User: Take the CUB domain of human seizure protein 6 homolog as the target and a 112-residue nanobody as the binder, each numbered sequentially along its chain. How does the starting design sit?
Target sequence: CGGVIRNATTGRIVSPGFPGNYSNNLTCHWLLEAPEGQRLHLHFEKVSLAEDDDRLIIRNGDNVEAPPVYDSYEVEYLPIEGLLSSGKHFFVELSTDSSGAAAGMALRYEAF
Starting binder sequence: EVQLVESGGGLVQAGGSLRLSCVASGITIEYLQLAWYRQPPGNERDWVATIDSVGTYYADSVKGRFTVSRDNAKNTLYLQMNSLEPEDTATYYCWDATTDIWGQGTLVTVSS

Here is the predicted structure of the unmutated complex.
Amino acid sequence: CGGVIRNATTGRIVSPGFPGNYSNNLTCHWLLEAPEGQRLHLHFEKVSLAEDDDRLIIRNGDNVEAPPVYDSYEVEYLPIEGLLSSGKHFFVELSTDSSGAAAGMALRYEAF
Amino acid sequence: EVQLVESGGGLVQAGGSLRLSCVASGITIEYLQLAWYRQPPGNERDWVATIDSVGTYYADSVKGRFTVSRDNAKNTLYLQMNSLEPEDTATYYCWDATTDIWGQGTLVTVSS
């Protein structure tokens, strides 16, 4: 699951099945790319993950090695004001790999 | 403006098949995260199937019976429904995650 969204002016990405429960054993990657000369504002509309094994990571960059700005394993709360990218990219990762499921996630983005 | 228009619903006997269509205008659906939902009479809207640039995903209740696909040349999302059961009776909606826009729905009635 996932994909590349170019010219990401405004929109949403959601886990498969949102607002219902997601499947186990998913690995999703989204690359969000703002229009030339712009940055992204990412809002947390909903994050509901089964504990322990399911993880949402949002990285400030265009690949899996970019520095994370949100990691569901390390951050106990959702930033109310959302996240701002430093450049034109966010890289979003959702992984699920065990029993248990929840509503997943919905993220809303806008370029600025 | 972006519009989604569903068609293909109707009355079908249990065990039968239908194919639903969702024609998009104002947006090119290639690579987008698109989904089918359904609302049974008197109930909440339930997720049915999702297609994105990586693959297809299904609710457990429809796995093996329903297939989601798209035709990029026609800018159309499809839901092939086989082995229909009375419990599949619902209004079926297509949805685009990027714009968060819903179609107006098409009614499917499965009689015994």

Expert: It sits across the target's N-terminus, a nearby loop and a strand. In CDR2, the side chains of binder Asp52 and Ser53 hydrogen-bond to the backbone of target Gly2, Val54 lies against Cys1 and Gly2, and Tyr57 reaches Cys1, Pro16 and Leu26. Framework Tyr37 and Trp47 cover the target loop from Pro16 to Pro19. Gln33 in CDR1 and Trp95 in CDR3 meet target Val14, while Asp100 in CDR3 forms salt bridges with target Arg12 and Arg108. No laboratory measurement backs any of this: the structures and the affinity outcomes are all computed predictions.

User: Describe the change in predicted affinity resulting from three mutations together: serine 53 to glycine, glycine 55 to serine and threonine 99 to histidine.

Expert: Ser53 hydrogen-bonds to the backbone of target Gly2; Gly55 and Thr99 have no steady target contact. Predicted affinity falls, so the template stays as it is. The model gives no reliable placement for the new residues. Glycine has no side chain to replace serine's hydrogen bond, which may contribute, but the three mutations can't be separated.

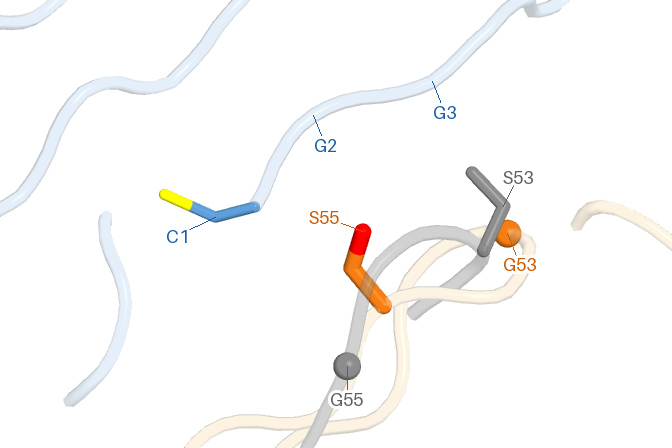
Serine 53 to glycine and glycine 55 to serine, near target Cys1, Gly2 and Gly3, with the old side chains in gray, the new ones in orange and the target's residues in blue. In every panel, a dashed line is a polar contact in that particular model; the text counts only contacts that most of the models share.

User: Say what threonine 98 to asparagine does to the interaction with the target.

Expert: Thr98, in CDR3, only grazes target Thr10, Gly11, Arg12 and Tyr109. Nothing notable is predicted; the interaction holds, and the template is kept. Asn98 grazes Gly11, Arg12 and Tyr109, while binder Tyr57 loses its contact with target Pro16. One weak polar contact replaces another, which probably explains the small effect.

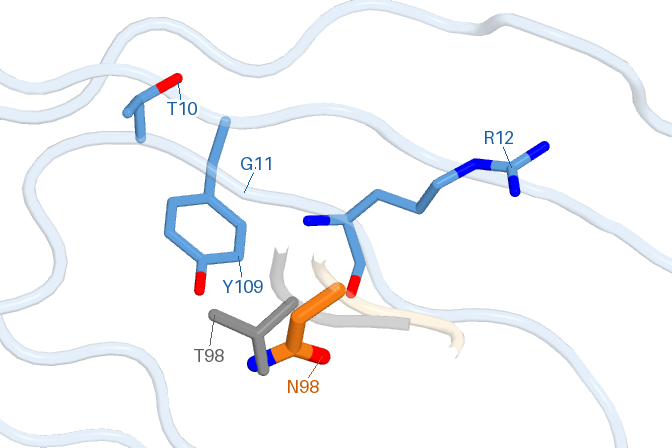
Threonine 98 to asparagine, beside target Thr10, Gly11, Arg12 and Tyr109.

User: Is alanine 97 to tyrosine a neutral change as far as binding goes?

Expert: Ala97 is a small CDR3 residue lightly touching target Arg12. No, the mutation is predicted to be detrimental, and the template is unchanged. The modelled position of Tyr97 is too uncertain to read contacts from. A plausible reason is size: tyrosine is far bulkier than alanine, and this pose may have little room for it.

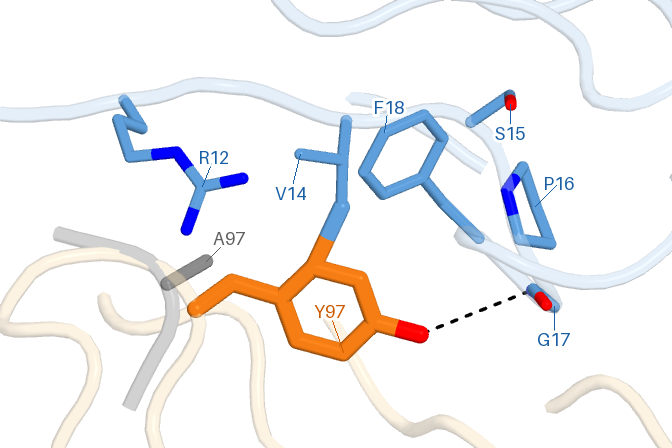
Alanine 97 to tyrosine, near target Arg12, Val14 and Phe18.

User: Could you give me your best estimate of whether threonine 50 to methionine, aspartate 52 to histidine and threonine 98 to glutamine, made together, strengthen, weaken or preserve binding to the target?

Expert: Thr50 lightly meets target Pro16 and Gly17, Asp52 sits against Cys1 and hydrogen-bonds to the backbone of Gly2, and Thr98 grazes the strand around Arg12. The triple variant weakens predicted binding, and the template stands. Its interface isn't modelled with confidence. Histidine lacks aspartate's negative charge and may not replace its contacts, but the loss can't be pinned on one mutation.

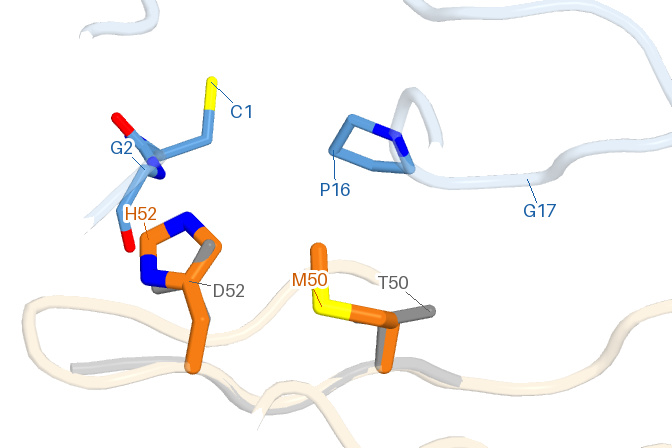
Threonine 50 to methionine and aspartate 52 to histidine, laid onto the earlier design's pose, near target Cys1, Gly2, Pro16 and Gly17.

User: Does the alanine 97 to valine variant retain less affinity for the target than the template?

Expert: Again the starting residue is Ala97, with its slight contact to target Arg12. Yes, it is predicted to retain less, and the template remains in place. No dependable contacts emerge for Val97. Valine is only modestly larger than alanine, so the result fits the idea that this pose leaves little space at position 97.

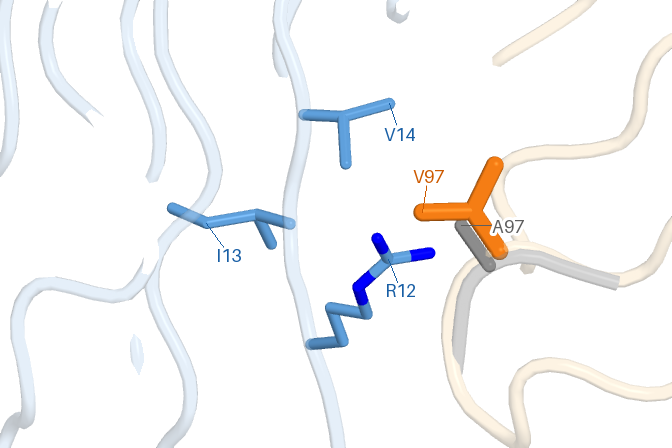
Alanine 97 to valine, near target Arg12, Ile13 and Val14.

User: True or false: valine 54 to isoleucine, together with threonine 98 to asparagine, would cost the binder some of its binding to the target.

Expert: Val54 lies against target Cys1 and Gly2, and Thr98 makes its usual faint contacts. True, by prediction: binding is lost, and the template doesn't change. The variant's contacts can't be trusted. Since asparagine 98 alone is predicted to be neutral, isoleucine 54 is the likelier culprit. It is slightly larger than valine, though no contact shows why that should matter.

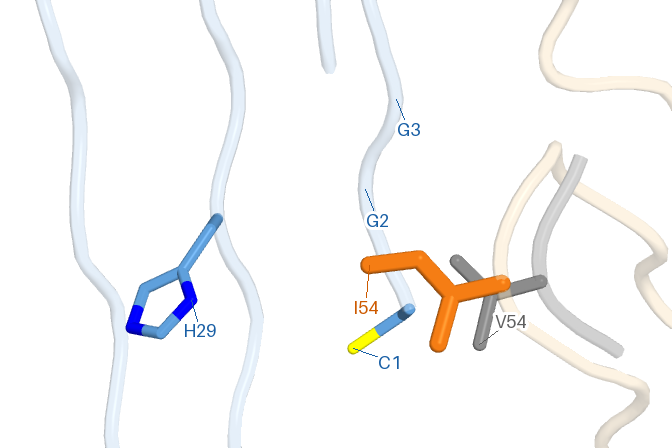
Valine 54 to isoleucine, near target Cys1, Gly2, Gly3 and His29.

User: Describe the change in predicted affinity resulting from alanine 97 to glutamate plus aspartate 100 to glutamate.

Expert: Ala97 touches target Arg12 lightly, while Asp100 forms salt bridges with Arg12 and Arg108. Predicted affinity falls, and the template is retained. The model doesn't commit to a pose. Glutamate 100 keeps the negative charge but is longer, so charge alone may not suffice there; the larger residue at 97 could equally be responsible.

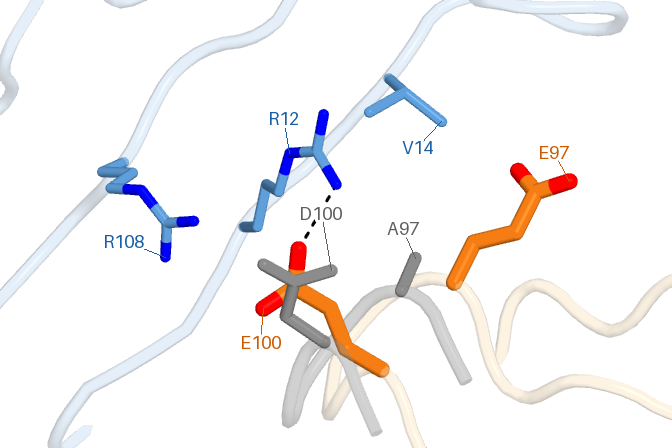
Alanine 97 to glutamate and aspartate 100 to glutamate, near target Arg12, Val14 and Arg108.

User: Say what alanine 97 to isoleucine with threonine 98 to valine does to the interaction with the target.

Expert: Both old residues make only faint contacts, Ala97 with target Arg12 and Thr98 with Thr10, Gly11, Arg12 and Tyr109. The pair is predicted to loosen the interaction, leaving the template as before. Neither new side chain is placed reliably. Isoleucine adds bulk at 97, as valine does alone, but valine 98 could also contribute.

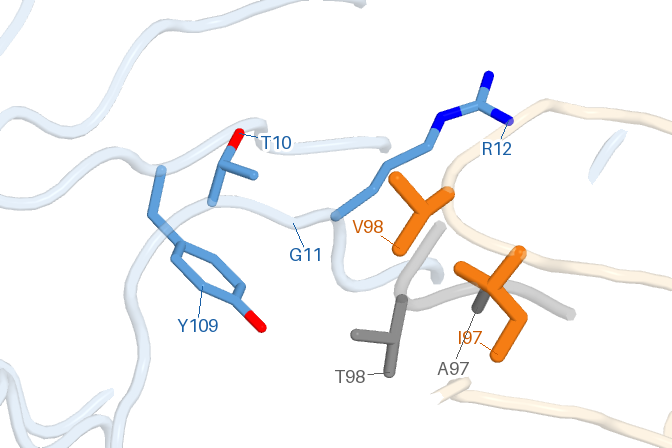
Alanine 97 to isoleucine and threonine 98 to valine, near target Thr10, Gly11, Arg12 and Tyr109.

User: Is the combination of serine 53 to aspartate, tryptophan 95 to glutamate and alanine 97 to tyrosine a neutral change as far as binding goes?

Expert: Ser53 hydrogen-bonds to the backbone of target Gly2, Trp95 rests on Val14, and Ala97 brushes Arg12. No, the combination is predicted to be beneficial, and it becomes the new template. The binder shifts: Asp53 sits against Cys1, Glu95 forms a salt bridge with Arg12, and Tyr97 lies against Arg12, Val14 and Phe18. Tyr97 also hydrogen-bonds through its backbone to Arg12 and through its side chain to the backbone of Phe18. Trp47 moves from Pro16 to Pro19 and Gly20. Tyrosine 97 alone is predicted to hurt, so its value seems to depend on its partners, perhaps through the new pose.

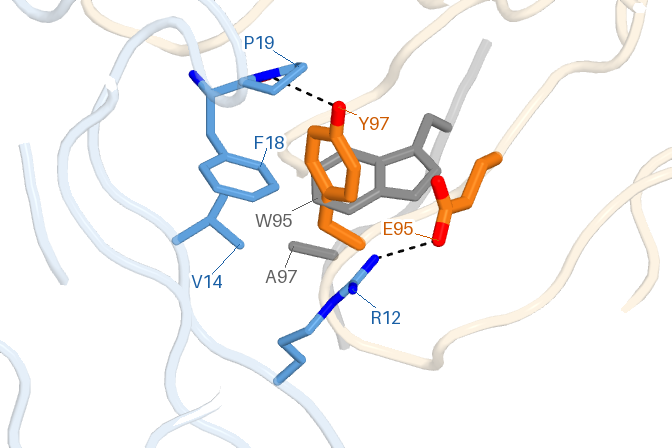
Tryptophan 95 to glutamate and alanine 97 to tyrosine, near target Arg12, Val14, Phe18 and Pro19.

User: On this new template, could you give me your best estimate of whether threonine 50 to isoleucine plus tyrosine 97 to phenylalanine strengthens, weakens or preserves binding to the target?

Expert: The side chains of Thr50 and Tyr97 both hydrogen-bond to the backbone of target Phe18; Thr50 also contacts Gly17, and Tyr97 covers Arg12, Val14 and Phe18. The pair weakens predicted binding by a large margin, so the template holds. No trustworthy pose results. Both mutations remove a hydroxyl group, and with it the means to make those hydrogen bonds, a likely cause that the pair shares.

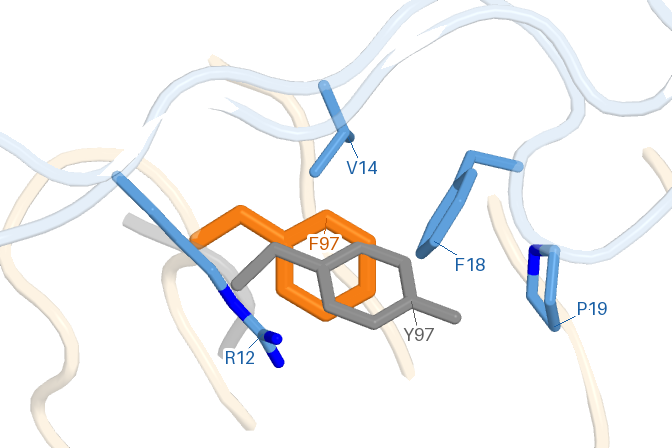
Tyrosine 97 to phenylalanine, near target Arg12, Val14, Phe18 and Pro19.

User: Does the tyrosine 97 to tryptophan variant retain less affinity for the target than the template?

Expert: Tyr97 combines aromatic contact with hydrogen bonds to target Arg12 and Phe18. Yes, it is predicted to retain less, and the template is not replaced. Trp97 still covers Arg12, Val14 and Phe18, but both hydrogen bonds disappear, as does Gln33's to the backbone of Val14. Aromatic surface alone therefore appears insufficient here.

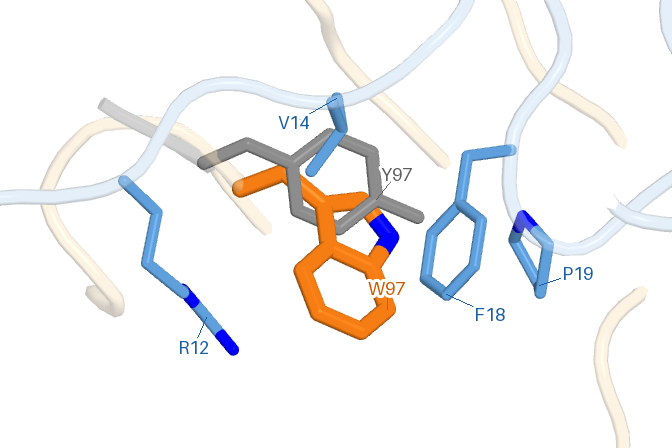
Tyrosine 97 to tryptophan, near target Arg12, Val14, Phe18 and Pro19.

User: True or false: tyrosine 57 to asparagine with threonine 98 to asparagine would cost the binder some of its binding to the target.

Expert: Tyr57 lies against target Pro16 and Gly17 and hydrogen-bonds to Ser23; Thr98 shares a backbone-to-backbone hydrogen bond with Arg12. False; the variant is predicted to gain binding, and it becomes the template. The side chain of Asn57 hydrogen-bonds to the backbone of Gly17 and Asn21. Asn98 keeps the backbone link and adds a side-chain hydrogen bond to the backbone of Arg12. Asparagine's polar amide suits exposed backbone, though the gain can't be divided between the two.

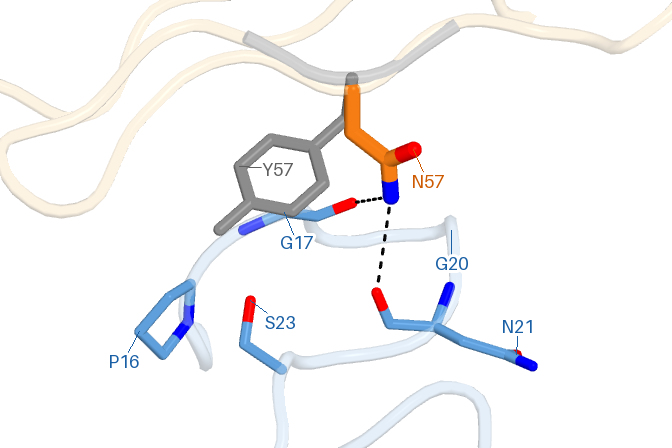
Tyrosine 57 to asparagine, near target Pro16, Gly17, Gly20, Asn21 and Ser23.

User: Describe the change in predicted affinity resulting from aspartate 52 to glutamine, tyrosine 97 to asparagine and aspartate 100 to asparagine.

Expert: In this template Asp52 sits against target Pro16 and hydrogen-bonds to the backbone of Gly17, Tyr97 anchors to Arg12, Val14 and Phe18, and Asp100 has salt bridges with Arg12 and Arg108. Predicted affinity falls steeply, and the template survives. The new contacts are unresolved. Neutral asparagine can't form Asp100's salt bridges, and it lacks tyrosine's aromatic ring at 97; either could matter.

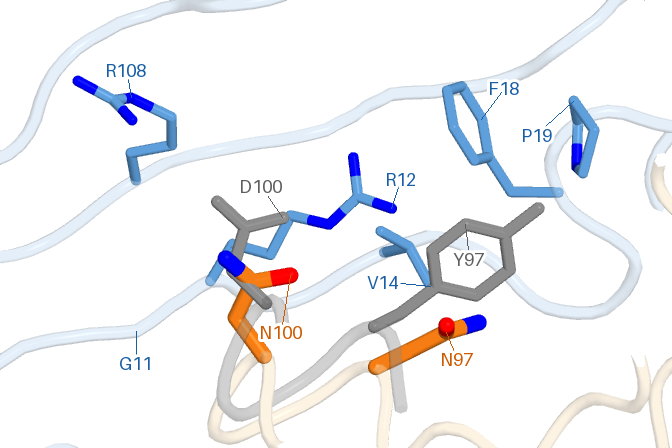
Tyrosine 97 to asparagine and aspartate 100 to asparagine, near target Arg12, Val14, Phe18 and Arg108.

User: Say what threonine 99 to asparagine does to the interaction with the target.

Expert: Thr99, in CDR3, has no steady contact with the target. The mutation is predicted to tighten the interaction, and the variant becomes the template. Asn99 lightly touches target Thr10, Gly11 and Tyr109. Next to it, Asp100 gains contact with Thr10 but loses its salt bridge with Arg12, keeping the one with Arg108. These mixed changes don't clearly explain the gain.

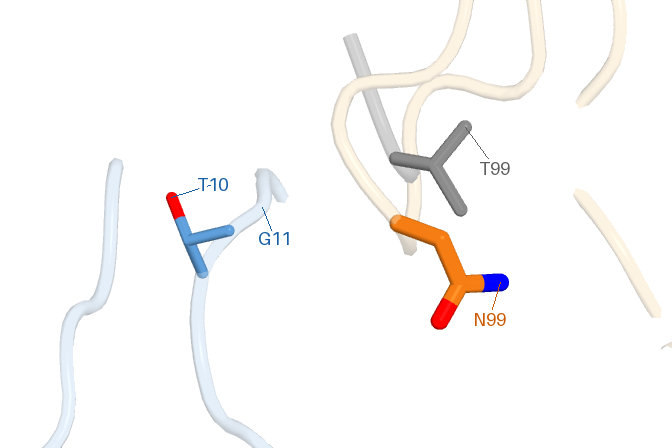
Threonine 99 to asparagine, near target Thr10 and Gly11.

User: Is the triple mutation glutamate 95 to tryptophan, tyrosine 97 to alanine and asparagine 98 to threonine a neutral change as far as binding goes?

Expert: Glu95 has its salt bridge with target Arg12, Tyr97 its contacts with Arg12, Val14 and Phe18, and Asn98 touches Ile5 and hydrogen-bonds to Arg12 and Tyr109. No, it is predicted to be severely detrimental, and the template stays. The pose shifts, with Trp47 back on Pro16 and Gly17. Trp95 rests on Val14 and Phe18, Ala97 makes only slight contact, and Thr98 keeps just a backbone link to Arg12. The lost charge and polar contacts probably matter together.

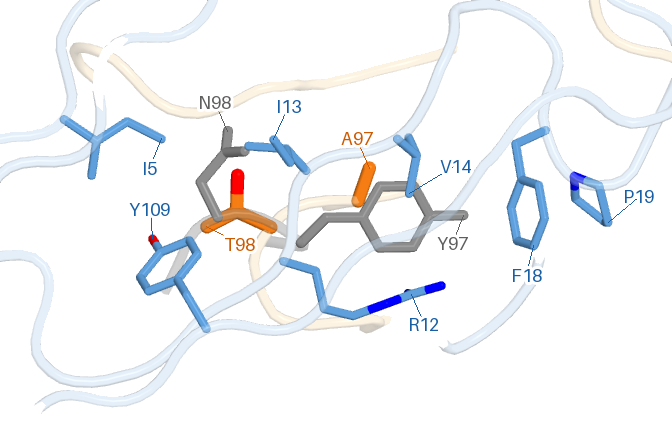
Tyrosine 97 to alanine and asparagine 98 to threonine, near target Ile5, Arg12, Val14, Phe18 and Tyr109.

User: Could you give me your best estimate of whether aspartate 52 to methionine plus aspartate 53 to leucine strengthens, weakens or preserves binding to the target?

Expert: Asp52 hydrogen-bonds to the backbone of target Gly17 and touches Pro16; Asp53 hydrogen-bonds to the backbone of Gly2 and touches Cys1. The pair weakens predicted binding greatly, and the template is kept. Its pose is unreliable. Methionine and leucine are hydrophobic and poorly suited to replacing these polar contacts, which is the likely problem.

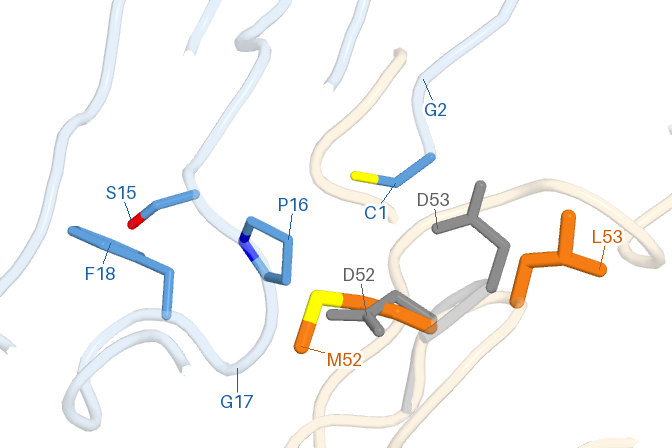
Aspartate 52 to methionine and aspartate 53 to leucine, laid onto the earlier design's pose, near target Cys1, Gly2, Pro16 and Gly17.

User: Does the variant with threonine 50 to leucine, glutamate 95 to aspartate and asparagine 98 to leucine retain less affinity for the target than the template?

Expert: Thr50 hydrogen-bonds to the backbone of target Phe18, Glu95 pairs with Arg12, and Asn98 hydrogen-bonds to Arg12 and Tyr109. Yes, it is predicted to retain much less, so the template remains. The model can't place the new side chains securely. Leucine can't supply side-chain hydrogen bonds at 50 or 98, and aspartate is shorter than glutamate; their shares are unknown.

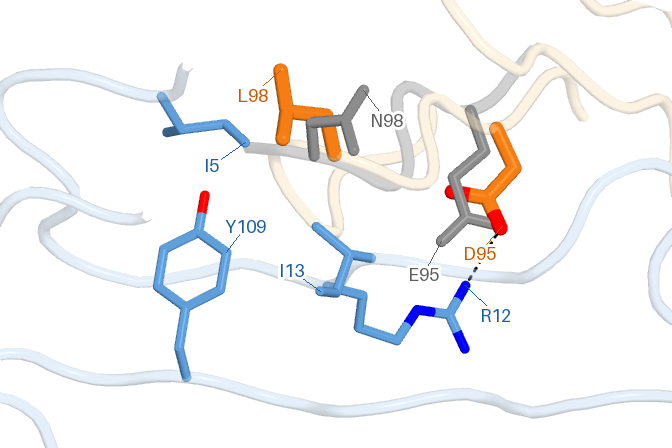
Glutamate 95 to aspartate and asparagine 98 to leucine, near target Ile5, Arg12, Ile13 and Tyr109.

User: Which design comes out best overall?

Expert: The template carrying asparagine 99 does, with predicted affinity far above the starting design's. It differs from the start by aspartate 53, asparagine 57, glutamate 95, tyrosine 97, asparagine 98 and asparagine 99.
Best design sequence: EVQLVESGGGLVQAGGSLRLSCVASGITIEYLQLAWYRQPPGNERDWVATIDDVGTNYADSVKGRFTVSRDNAKNTLYLQMNSLEPEDTATYYCEDYNNDIWGQGTLVTVSS

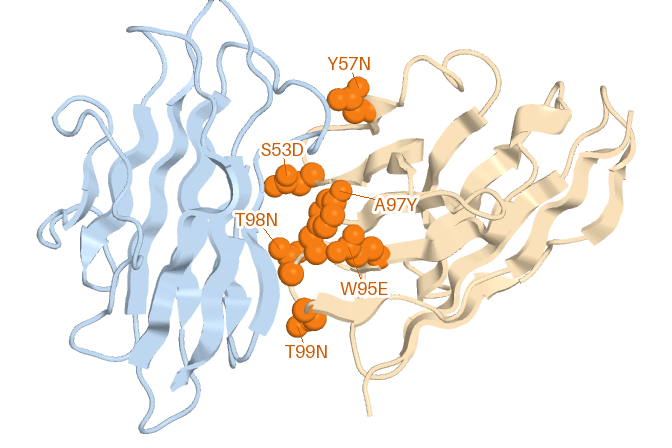
The whole complex, with the target in pale blue, the binder in pale orange and the side chains that differ from the start as orange spheres.

User: So what does this target want from a binder?

Expert: The predictions favor polar side chains that reach the target's exposed backbone, plus acidic ones facing its arginines. In CDR2, they favor threonine at 50, aspartate at 52 and 53, and asparagine at 57, serving target Phe18, Gly17, Gly2 and Asn21. Hydrophobic replacements at 50, 52 and 53 appear only in losing combinations, so their separate costs are unknown. Valine 54 is best left alone, since isoleucine probably hurts.

In CDR3, glutamate 95 faces target Arg12 and aspartate 100 faces Arg108; the substitutes tried at either position lose, though always in company. Tyrosine 97 offers both an aromatic ring and a hydroxyl, and tryptophan alone is predicted to be worse. Yet tyrosine helps only alongside aspartate 53 and glutamate 95, so it shouldn't be transplanted by itself. Asparagine suits 98 in the shifted pose, although it is neutral in the original one, and asparagine 99 helps alone for reasons the contacts leave open. What to avoid, then, is bulk at 97 in the starting pose, and trading away charge or hydrogen-bonding groups for greasy surface in the final one.